# Antibody side chains at the surface of a nucleoside 2-deoxyribosyltransferase

A protein surface rich in alanine and glycine gives an antibody few large side chains to grip. This site on a Burkholderiaceae nucleoside 2-deoxyribosyltransferase posed that problem, mixing small nonpolar residues and exposed backbone with scattered charged and aromatic groups. All structures and binding outcomes described here were estimated by computation, and none was measured.

Target sequence: MSGARHDVAKARIYLAGFDVFRVDALDYGRSLQRMCADAGFEGLYPLDALGPADLSPQEKAAWIYRANLAAIGRADIVMANVADFRGAGEPDSGTAFEIGYAAALGKPIWAYREDVTALRERVPCSATQLGDVCDRGYLVEDFELPLNLMLACAATIVQGGPLACLRAISVAYEGGTTAPSSWRQDGGSEIRQVQG

Starting antibody Fv: VH: EVQLVESGGGLVQPGGSLRLSCAASGYTSSNLAIHWVRQAPGKGLEWIGGISLKSGATIFSPKFKGRFTISADTSKNTAYLQMNSLRAEDTAVYYCARFRYRRGFAYWGQGTLVTVSS VL: DIQMTQSPSSLSASVGDRVTITCRASSSSSNLLVHWYQQKPGKAPKLLIYSDSNLQSGVPSRFSGSRSGTDFTLTISSLQPEDFATYYCQQFFRGPTFGQGTKVEIK

Predicted complex (target, then binder):
């Protein structure tokens, strides 16, 4: 510990995204966590904990909600899949919520999608005298952003898949090291430092 | 120990282009990331962006995305900053530096001056 | 994005004085790390303190760093002639963000 090197636990990345709804979600989650480990990070995946076995569906949802918020709280970085989930220009609403929660906590957010063209270019719409209107009769925003402004302003958007995003994160976090545990969610001091 | 040397600075007219180089040597890791930071005369430090010499992946300050691009030649351990449509306010000393999240910018080049003037 | 507001923008001090420079982050986060740099005219910045309070190798022990909430502090316990320089804080959120600098001048 000597010297300037005080290695601590790996930086933690919360892995947000509709990937948890894949039919192979557990295997896919392990592959994401392996990508994180290969890059020197710990991947926190929403399916890591299952909760008590005898919860009602609503109790289980509440348990998962709290567990995911706690995991975001422990994370150093959020990596979010913001690809279209159930409609053009429509990332998963759970992921959007998690991005909002992470932003409120001051966590850096890195989001990925293959198509980074402006949202206006991807939503089917018709021109009217009031602007472009989508199939459901609402104006389509045109901020030259690839997502709704709340998401696009809250996150750094990376073109590509999770590996491309993780490579971009690794430019920022070279060294594969974690923040000292004493400054994380506890706010307390301790260890590290040094020594002596 | 990483050593970084910038080159390619000089005088350029407004609207012109210039490519800066940052040659890295003396390091023991294949996962080196190089960042560009500039400083206008009498002003503070301003981050532009960074690149991994291994993967070629880049990150950018939103202010500079579009006008500047960053690339690398891994066989030469060299990062490049391509600057286009230069303006007088781009006059600055341009540094390359190695950033590590927990260790900061411990290694800097000497800087190369870019002057944008008619 | 998290902005760093550094104060004061300049100060005058004498050799032997205790000097304190503060950076305030625009938003609260337990994940922020702040690094401190010294820069002399015509030279690249030099890292002094990394991760709030860790002294970089080769930096004199009169330099120290600390944090309290969103306030991060660099202290020079007894100013020396070679310490007259400009000092910058720096954090990383979505990219490196530097404070505007504090020039320490001889009184």
């Amino acid at each position: 510990m000597s010297g300037a090197r005080h290695d601590v636990a790996k930086a933690r990345i919360y892995l947000a995204g509709f990937d948890v709804f894949r039919v192979d979600a557990l295997d896919y989650g392990r592959s994401l966590q392996r990508m994180c480990a290969d890059a020197g990070f710990e991947g926190l995946y929403p399916l890591d904990a299952l909760g008590p076995a005898d919860l009602s569906p609503q109790e289980k949802a509440a348990w998962i909600y709290r567990a995911n918020l706690a995991a975001i709280g422990r994370a150093d970085i959020v990596m979010a899949n913001v690809a279209d989930f159930r409609g053009a220009g429509e990332p998963d609403s759970g992921t959007a919520f998690e991005i909002g929660y992470a932003a409120a906590l001051g966590k850096p957010i890195w989001a990925y999608r293959e198509d980074v063209t402006a949202l206006r270019e991807r939503v089917p719409c018709s021109a009217t005298q009031l602007g472009d209107v989508c199939d459901r009769g609402y104006l389509v925003e045109d901020f030259e952003l690839p997502l709704n402004l709340m998401l696009a302003c809250a996150a750094t958007i990376v073109q590509g898949g999770p590996l491309a995003c993780l490579r971009a994160i690794s430019v920022a976090y070279e060294g594969g090291t974690t923040a000292p545990s004493s400054w994380r969610q506890d706010g307390g001091s301790e260890i590290r430092q040094v020594q002596g | 120990e990483v050593q970084l040397v910038e080159s390619g600075g000089g005088l350029v007219q407004p609207g012109g282009s210039l490519r800066l180089s940052c040659a890295a040597s003396g390091y023991t890791s294949s996962n080196l990331a190089i960042h560009w930071v500039r400083q206008a005369p009498g002003k503070g430090l301003e981050w532009i962006g960074g690149i991994s010499l291994k993967s070629g992946a880049t990150i950018f300050s939103p202010k500079f995305k579009g006008r500047f691009t960053i690339s690398a030649d891994t066989s030469k351990n060299t990062a490049y900053l391509q600057m286009n449509s230069l303006r007088a306010e781009d006059t600055a000393v341009y540094y390359c530096a190695r950033f590590r999240y927990r260790r900061g910018f411990a290694y800097w080049g000497q800087g190369t001056l870019v002057t944008v003037s008619s | 994005d998290i902005q760093m507001t550094q104060s004061p923008s300049s100060l005058s001090a004498s050799v032997g004085d205790r000097v304190t420079i503060t950076c305030r982050a625009s938003s609260s986060s337990s994940n922020l790390l702040v690094h401190w740099y010294q820069q002399k005219p015509g030279k690249a910045p030099k890292l002094l303190i990394y991760s709030d309070s860790n002294l970089q190798s080769g930096v004199p022990s009169r330099f120290s760093g600390s944090r309290s909430g969103t306030d991060f502090t660099l202290t020079i316990s007894s100013l020396q002639p070679e310490d007259f320089a400009t000092y910058y804080c720096q954090q990383f959120f979505r990219g490196p963000t530097f404070g505007q600098g504090t020039k320490v001048e001889i009184k």

Residues are numbered sequentially along each chain, not by an antibody numbering scheme.

In the starting model, the heavy chain met the target helix running from R167 to Y173, and heavy-chain R98 formed a salt bridge with target E174. The light chain reached the same helix, the target loop from G106 to P108, and the backbone around target A154. Each design was made from the best design so far and compared with it.

## Heavy-chain CDR-H2 and CDR-H3

For heavy-chain I59L, in CDR-H2, the predicted verdict was much worse binding. The isoleucine had packed against target W110, A168, V171 and A172, whereas the leucine design could not be placed reliably on the target. The two residues are equally large and both hydrophobic, so the patch probably depended on shape, with isoleucine branching closer to the backbone.

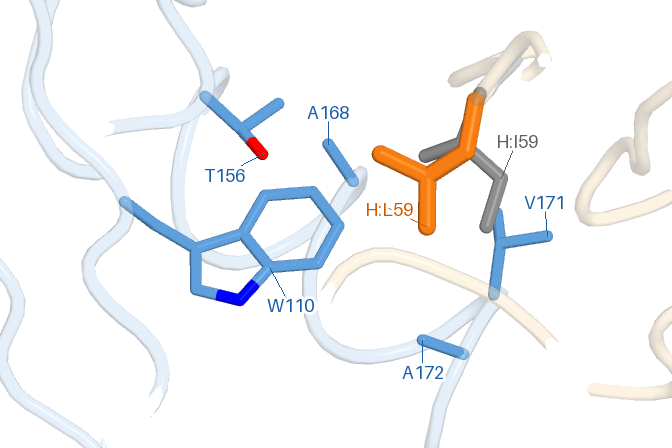
Heavy-chain I59L overlaid on the earlier pose near target W110, A168, V171 and A172, with the old side chain gray, the new one orange and target residues blue. Throughout, dashed lines are the polar contacts of just the one model drawn; some don't hold up in repeat predictions, and the text doesn't count them.

Heavy-chain R103L, in CDR-H3, left predicted binding about the same. The arginine had no consistent partner, and the leucine rested against target V8. The antibody shifted and heavy-chain R102 gained a salt bridge with target D76, but these contacts brought no net benefit, and R103 stayed.

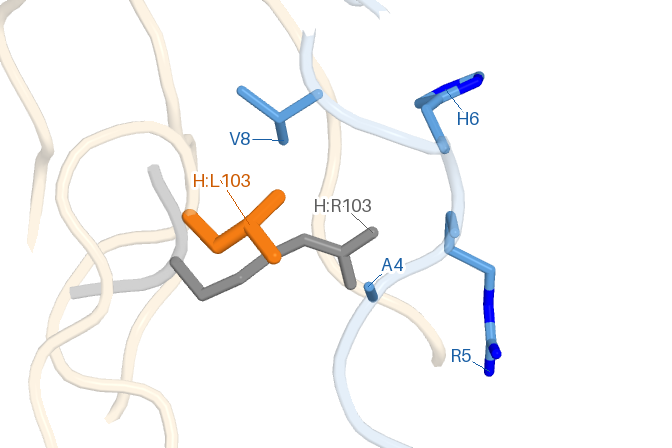
Heavy-chain R103L beside target A4, R5, H6 and V8.

After heavy-chain R103P, modelled binding fell sharply, and no dependable complex emerged. Since leucine had been tolerated, loss of the positive charge was an unlikely cause. Proline restricts the backbone and removes its amide hydrogen, which may have distorted CDR-H3.

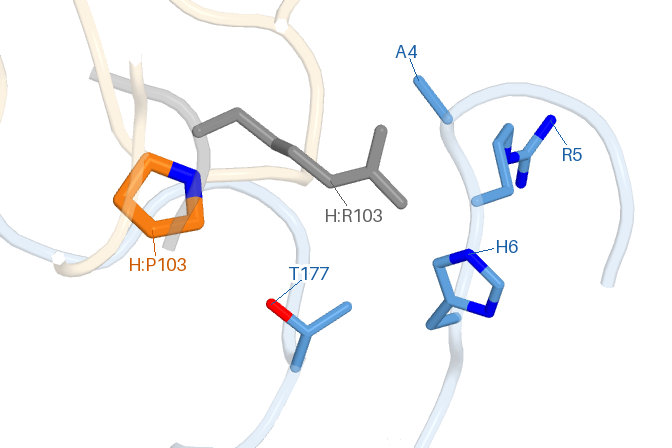
Heavy-chain R103P overlaid on the earlier pose near target A4, R5, H6 and T177.

Heavy-chain I59T gave a much worse predicted binder, with no trustworthy pose. Threonine branches like isoleucine but is shorter and would bring a hydroxyl to the nonpolar patch around target V171. Together with the leucine result, this suggested that the position needed both isoleucine's shape and its hydrophobic bulk.

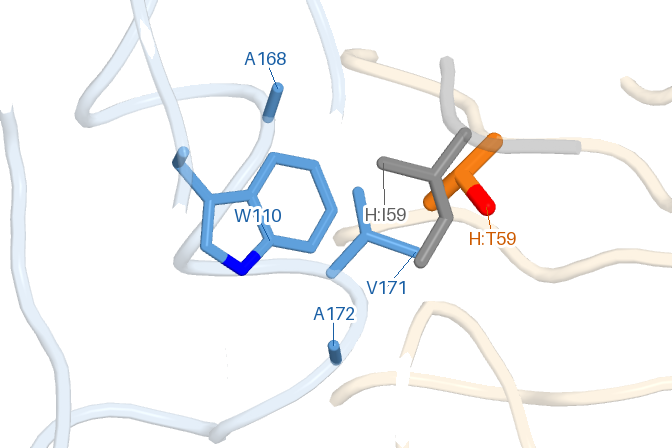
Heavy-chain I59T with target W110, A168, V171 and A172.

According to the prediction, the heavy-chain S52T design bound worse than the starting antibody, still the best design so far. The CDR-H2 serine had grazed target V171, and threonine grazed S170 as well. The pose moved, adding the salt bridge from heavy-chain R102 to target D76 but separating heavy-chain I59 from target A168 and breaking the hydrogen bond from light-chain R94 to the target A155 backbone. The extra methyl group may have nudged the antibody away from its earlier fit.

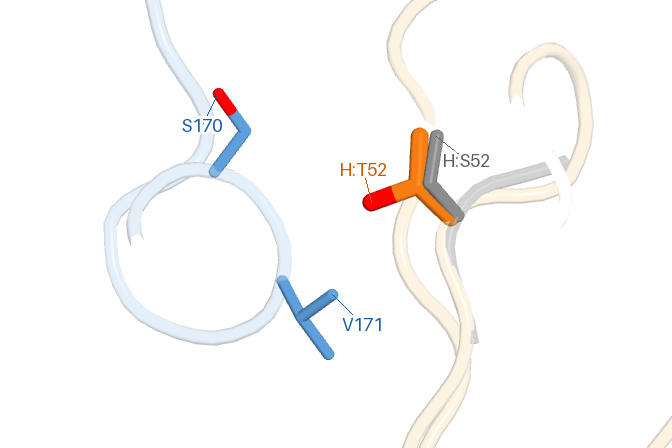
Heavy-chain S52T near target S170 and V171, with the earlier antibody overlaid on the new pose.

## CDR-H1, CDR-H3 and the light-chain loops

With heavy-chain A33I and R100E and light-chain S30D and L32A, the predicted interaction was severely undermined, and the pose became uncertain. Heavy-chain A33 had packed on target V171 and heavy-chain R100 on target E174. Light-chain S30 had only brushed target R184 and Q185, and light-chain L32 had no regular contact. Crowding at V171 or repulsion from E174 was plausible, but neither was tested alone.

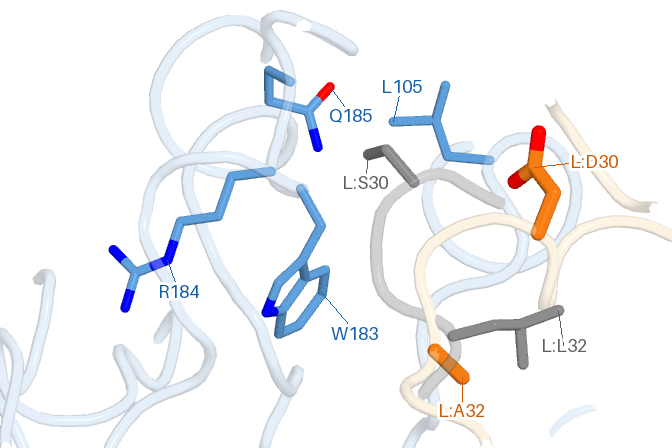
Light-chain S30D and L32A overlaid on the earlier pose near target L105, W183, R184 and Q185.

For heavy-chain N31H and Y101F with light-chain S30R and F92H, the computed verdict was improved binding. Heavy-chain N31 had scarcely reached target E174, whereas histidine hydrogen-bonded to the target A39 backbone and packed on A39, G40 and G175. Heavy-chain F101 kept the tyrosine's packing on target Y173, added a backbone-to-backbone hydrogen bond with it, and extended to A11, D76 and T178.

Light-chain R30 exchanged the serine's glancing contacts for a hydrogen bond to the target A104 backbone. Light-chain H92 packed on target A172 and Y173 as phenylalanine had, and its polar ring also bonded to the A172 backbone. In the shifted pose, heavy-chain R102 paired with target D76 and heavy-chain R100 left target E174. The new backbone bonds plausibly suited a surface of small side chains, although no single replacement could be credited. All four were carried forward.

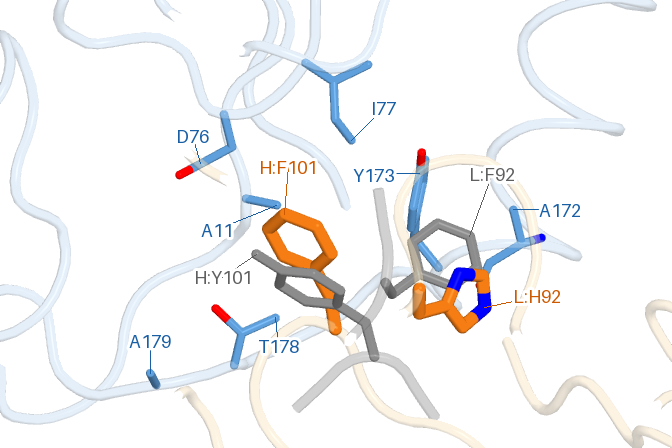
Heavy-chain Y101F and light-chain F92H with target A11, D76, I77, A172, Y173, T178 and A179.

Combining heavy-chain R103Y with light-chain R30Y, N31V and F93I impaired predicted binding. Heavy-chain position 103 lost its faint contact with target T178 to P180. Light-chain Y30 packed on target A154 in place of the A104 hydrogen bond, and light-chain V31 could not reproduce the asparagine's bond to the target L105 backbone. Light-chain I93 still packed on target P108 but no longer on G106 or K107. Heavy-chain K54 gained a bond to the target D38 backbone, yet the weakened hold around G106 may have mattered more.

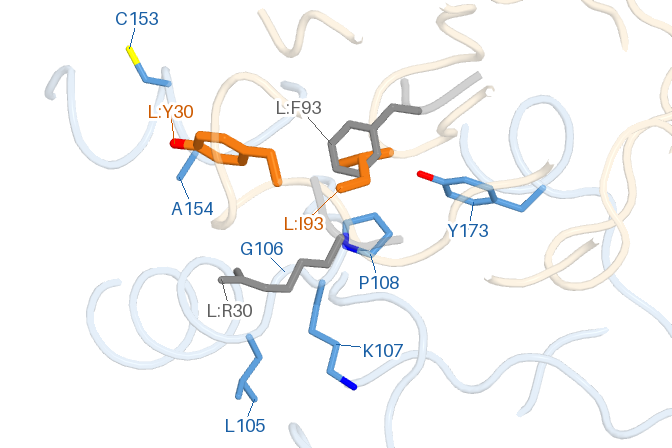
Light-chain F93I and R30Y with target L105 to P108, C153, A154 and Y173.

After heavy-chain L32I and R103K and light-chain R30S and D52A, modelled binding moved downward. Heavy-chain position 32 still only skimmed target E174, heavy-chain K103 found no steady partner, and light-chain position 52 had none before or after. Light-chain S30 lacked the arginine's bond to target A104. The pose also shifted, and heavy-chain H31 lost its packing on target A39, G40 and G175. Either loss could have contributed, and the design was set aside.

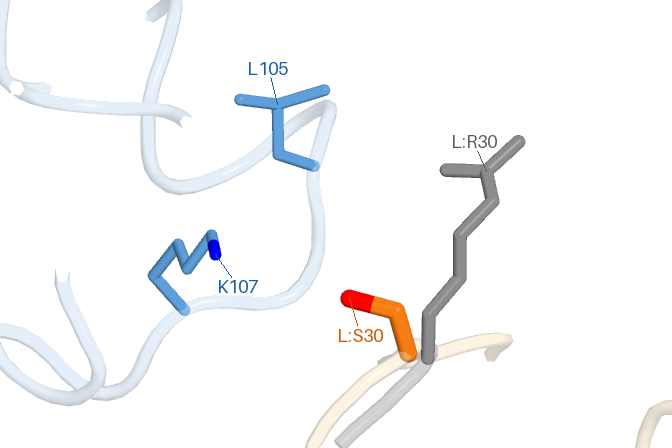
Light-chain R30S near target L105 and K107, with the earlier antibody overlaid on the new pose.

Heavy-chain L32S and I59T with light-chain S28G and R94L made a far poorer predicted binder that could not be positioned with confidence. Heavy-chain L32 and light-chain S28 had made little or no contact, but light-chain R94 had bonded to the backbone of target C153 and A154, which a leucine side chain cannot do. Heavy-chain I59T had been very damaging alone in the starting antibody, so it may have been sufficient here.

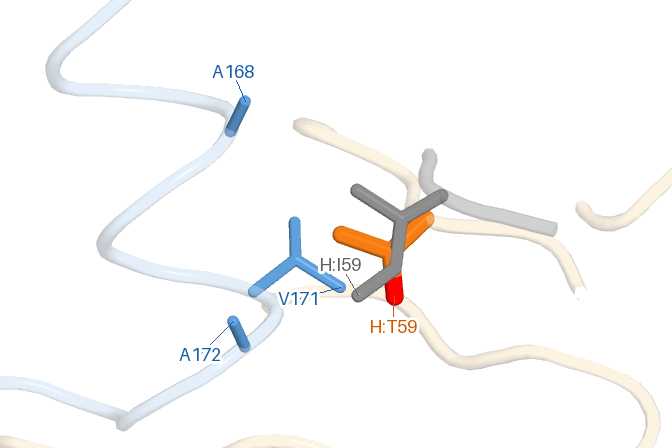
Heavy-chain I59T overlaid on the earlier pose near target A168, V171 and A172.

## Contacts around target G106 and V171 to E174

The heavy-chain F99Y design was predicted to bind about as well as the best design so far. Both rings made only marginal contact with target A172 and E174, and the added hydroxyl formed no bond to the target. Heavy-chain K54 gained its bond to target D38, while heavy-chain F101 lost contact with target T178. Phenylalanine was retained.

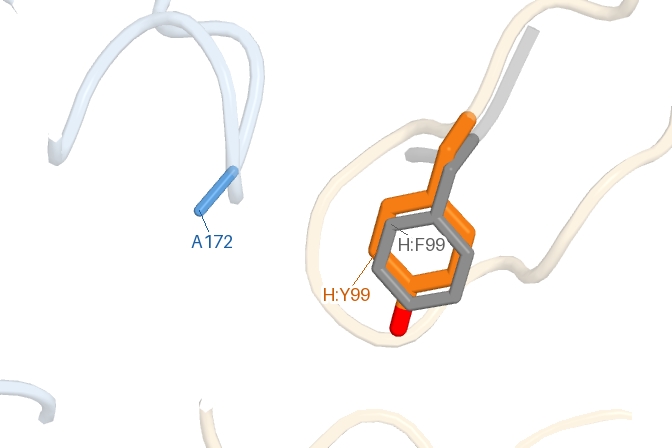
Heavy-chain F99Y beside target A172.

With light-chain S29V, in CDR-L1, the predicted interaction was reinforced. The serine had hydrogen-bonded to the target G106 backbone, and valine packed against that residue instead. Glycine has no side chain, so a compact nonpolar group may have fitted closely enough to outweigh the lost bond. Heavy-chain F101 also reached target I77, and heavy-chain K54 bonded to target D38, though that bond had appeared before without an overall gain. This became the best design so far.

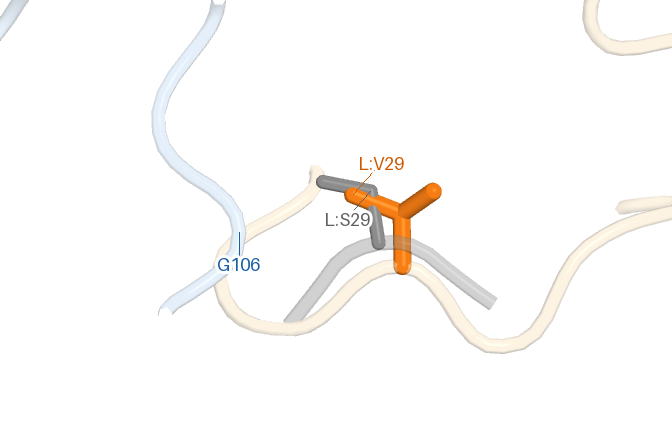
Light-chain S29V beside target G106.

For light-chain F93M, in CDR-L3, the modelled verdict was worse binding. Phenylalanine had covered target G106, K107 and P108. Methionine kept the backbone hydrogen bond to target Y173 but packed only on P108, and the antibody shifted, bringing light-chain N31 against target G106. A flexible chain apparently could not span the loop as a flat ring did.

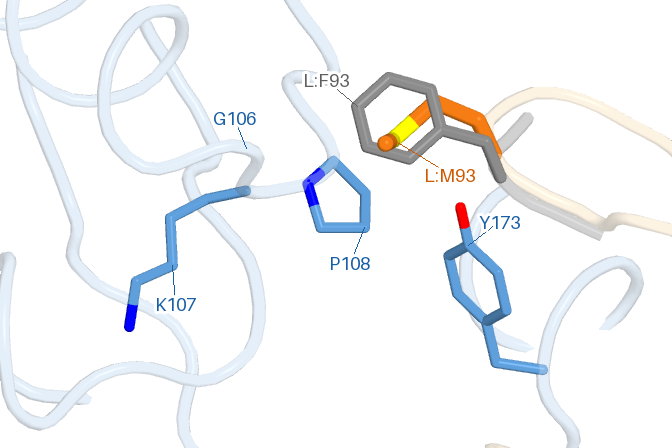
Light-chain F93M with target G106, K107, P108 and Y173.

Heavy-chain G50E, in CDR-H2, greatly impaired predicted binding and left no credible pose. The glycine had lain just within reach of target V171. Glutamate would put bulk and a negative charge beside that nonpolar residue, probably with little room for either.

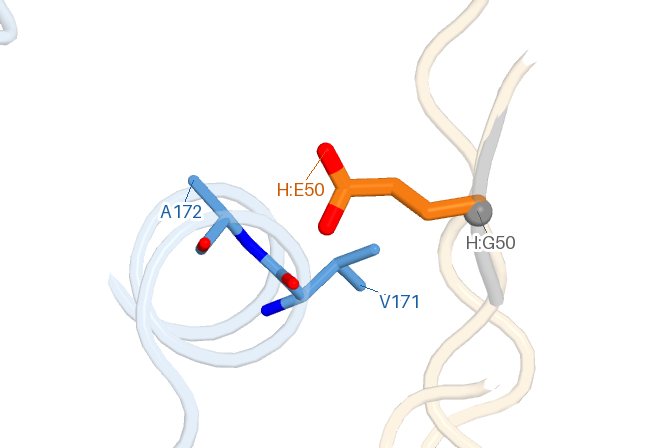
Heavy-chain G50E overlaid on the earlier pose near target V171 and A172.

After heavy-chain T28I and light-chain V29S, R30I and F93N, computed binding declined. Heavy-chain position 28 made no lasting contact in either form. Light-chain S29 only grazed target G106, and light-chain I30 lost the packing that arginine had by then made on target L105. Light-chain N93, like isoleucine and methionine, kept target P108 and the Y173 backbone bond but gave up G106 and K107. The decline agreed with the single replacements at light-chain positions 29 and 93, though their shares could not be separated.

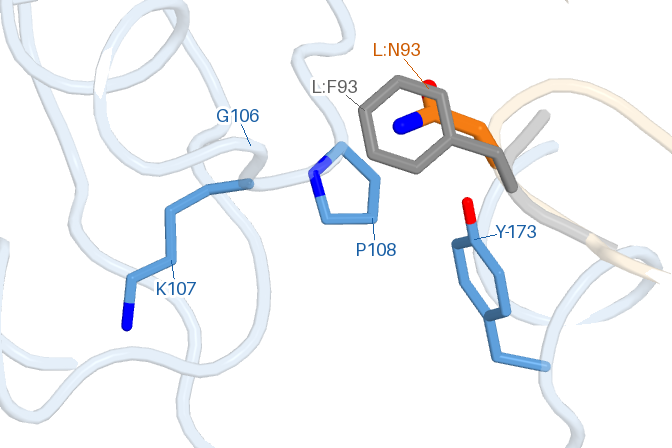
Light-chain F93N with target G106, K107, P108 and Y173.

Light-chain H92I produced a much weaker predicted binder. Histidine had bonded to the target A172 backbone and packed on A172 and Y173, while isoleucine made only slight contact with A172. As the pose changed, heavy-chain I59 regained target W110, but heavy-chain H31 lost its hold on target A39 and G40. The histidine ring may therefore have helped orient the whole antibody.

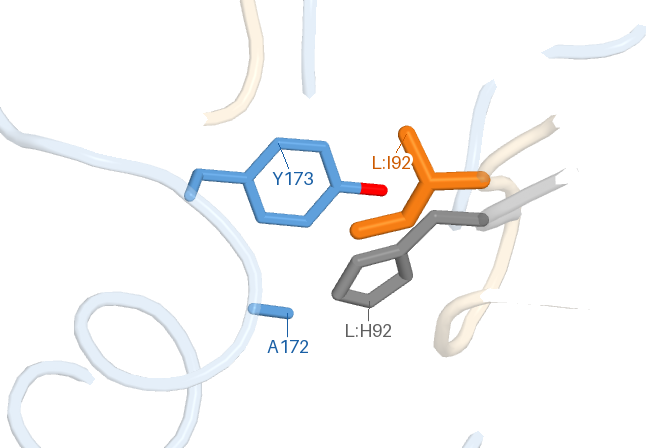
Light-chain H92I with target A172 and Y173.

According to the prediction, the light-chain N31R design bound far worse than the best design so far. The asparagine had hydrogen-bonded to the target L105 backbone. Arginine instead lay against target G106 and K107 in a shifted pose, with its positive charge near the lysine's. Repulsion and the lost bond were both likely contributors.

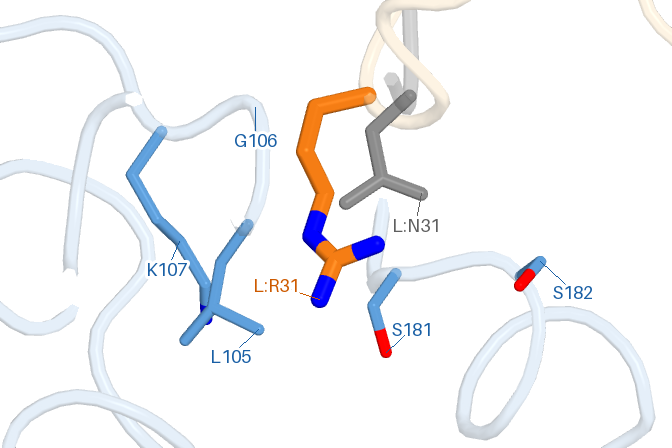
Light-chain N31R with target L105, G106, K107, S181 and S182.

## The whole interface

The best design overall carried heavy-chain N31H and Y101F and light-chain S29V, S30R and F92H. It was predicted to bind far better than the starting antibody, with a confidently modelled interface.

Its sequence: VH: EVQLVESGGGLVQPGGSLRLSCAASGYTSSHLAIHWVRQAPGKGLEWIGGISLKSGATIFSPKFKGRFTISADTSKNTAYLQMNSLRAEDTAVYYCARFRFRRGFAYWGQGTLVTVSS VL: DIQMTQSPSSLSASVGDRVTITCRASSSVRNLLVHWYQQKPGKAPKLLIYSDSNLQSGVPSRFSGSRSGTDFTLTISSLQPEDFATYYCQQHFRGPTFGQGTKVEIK

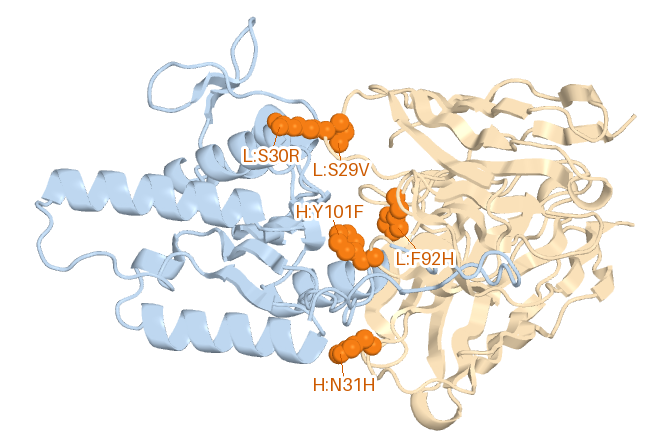
The final complex, with the target pale blue, the antibody pale orange and side chains that differ from the start shown as orange spheres.

Along the target helix, the predictions favored isoleucine at heavy-chain 59 against A168, V171 and A172, small residues at heavy-chain 50 and 52, and histidine at light-chain 92 to pack and bond to the backbone. At the target's G106 loop, they favored compact valine at light-chain 29, neutral asparagine at light-chain 31 and a phenylalanine ring at light-chain 93.

Heavy-chain H31 on target A39 and G40, heavy-chain F101 on target Y173 and light-chain R30 on target L105 were supported only as part of a group. The favored design also kept salt bridges from heavy-chain R98 and R102 to target E174 and D76, and a hydrogen bond from light-chain R94 to the target A154 backbone. The predictions argued against added bulk or charge beside target V171, a positive charge next to target K107, proline at heavy-chain 103, and even conservative replacement of heavy-chain I59.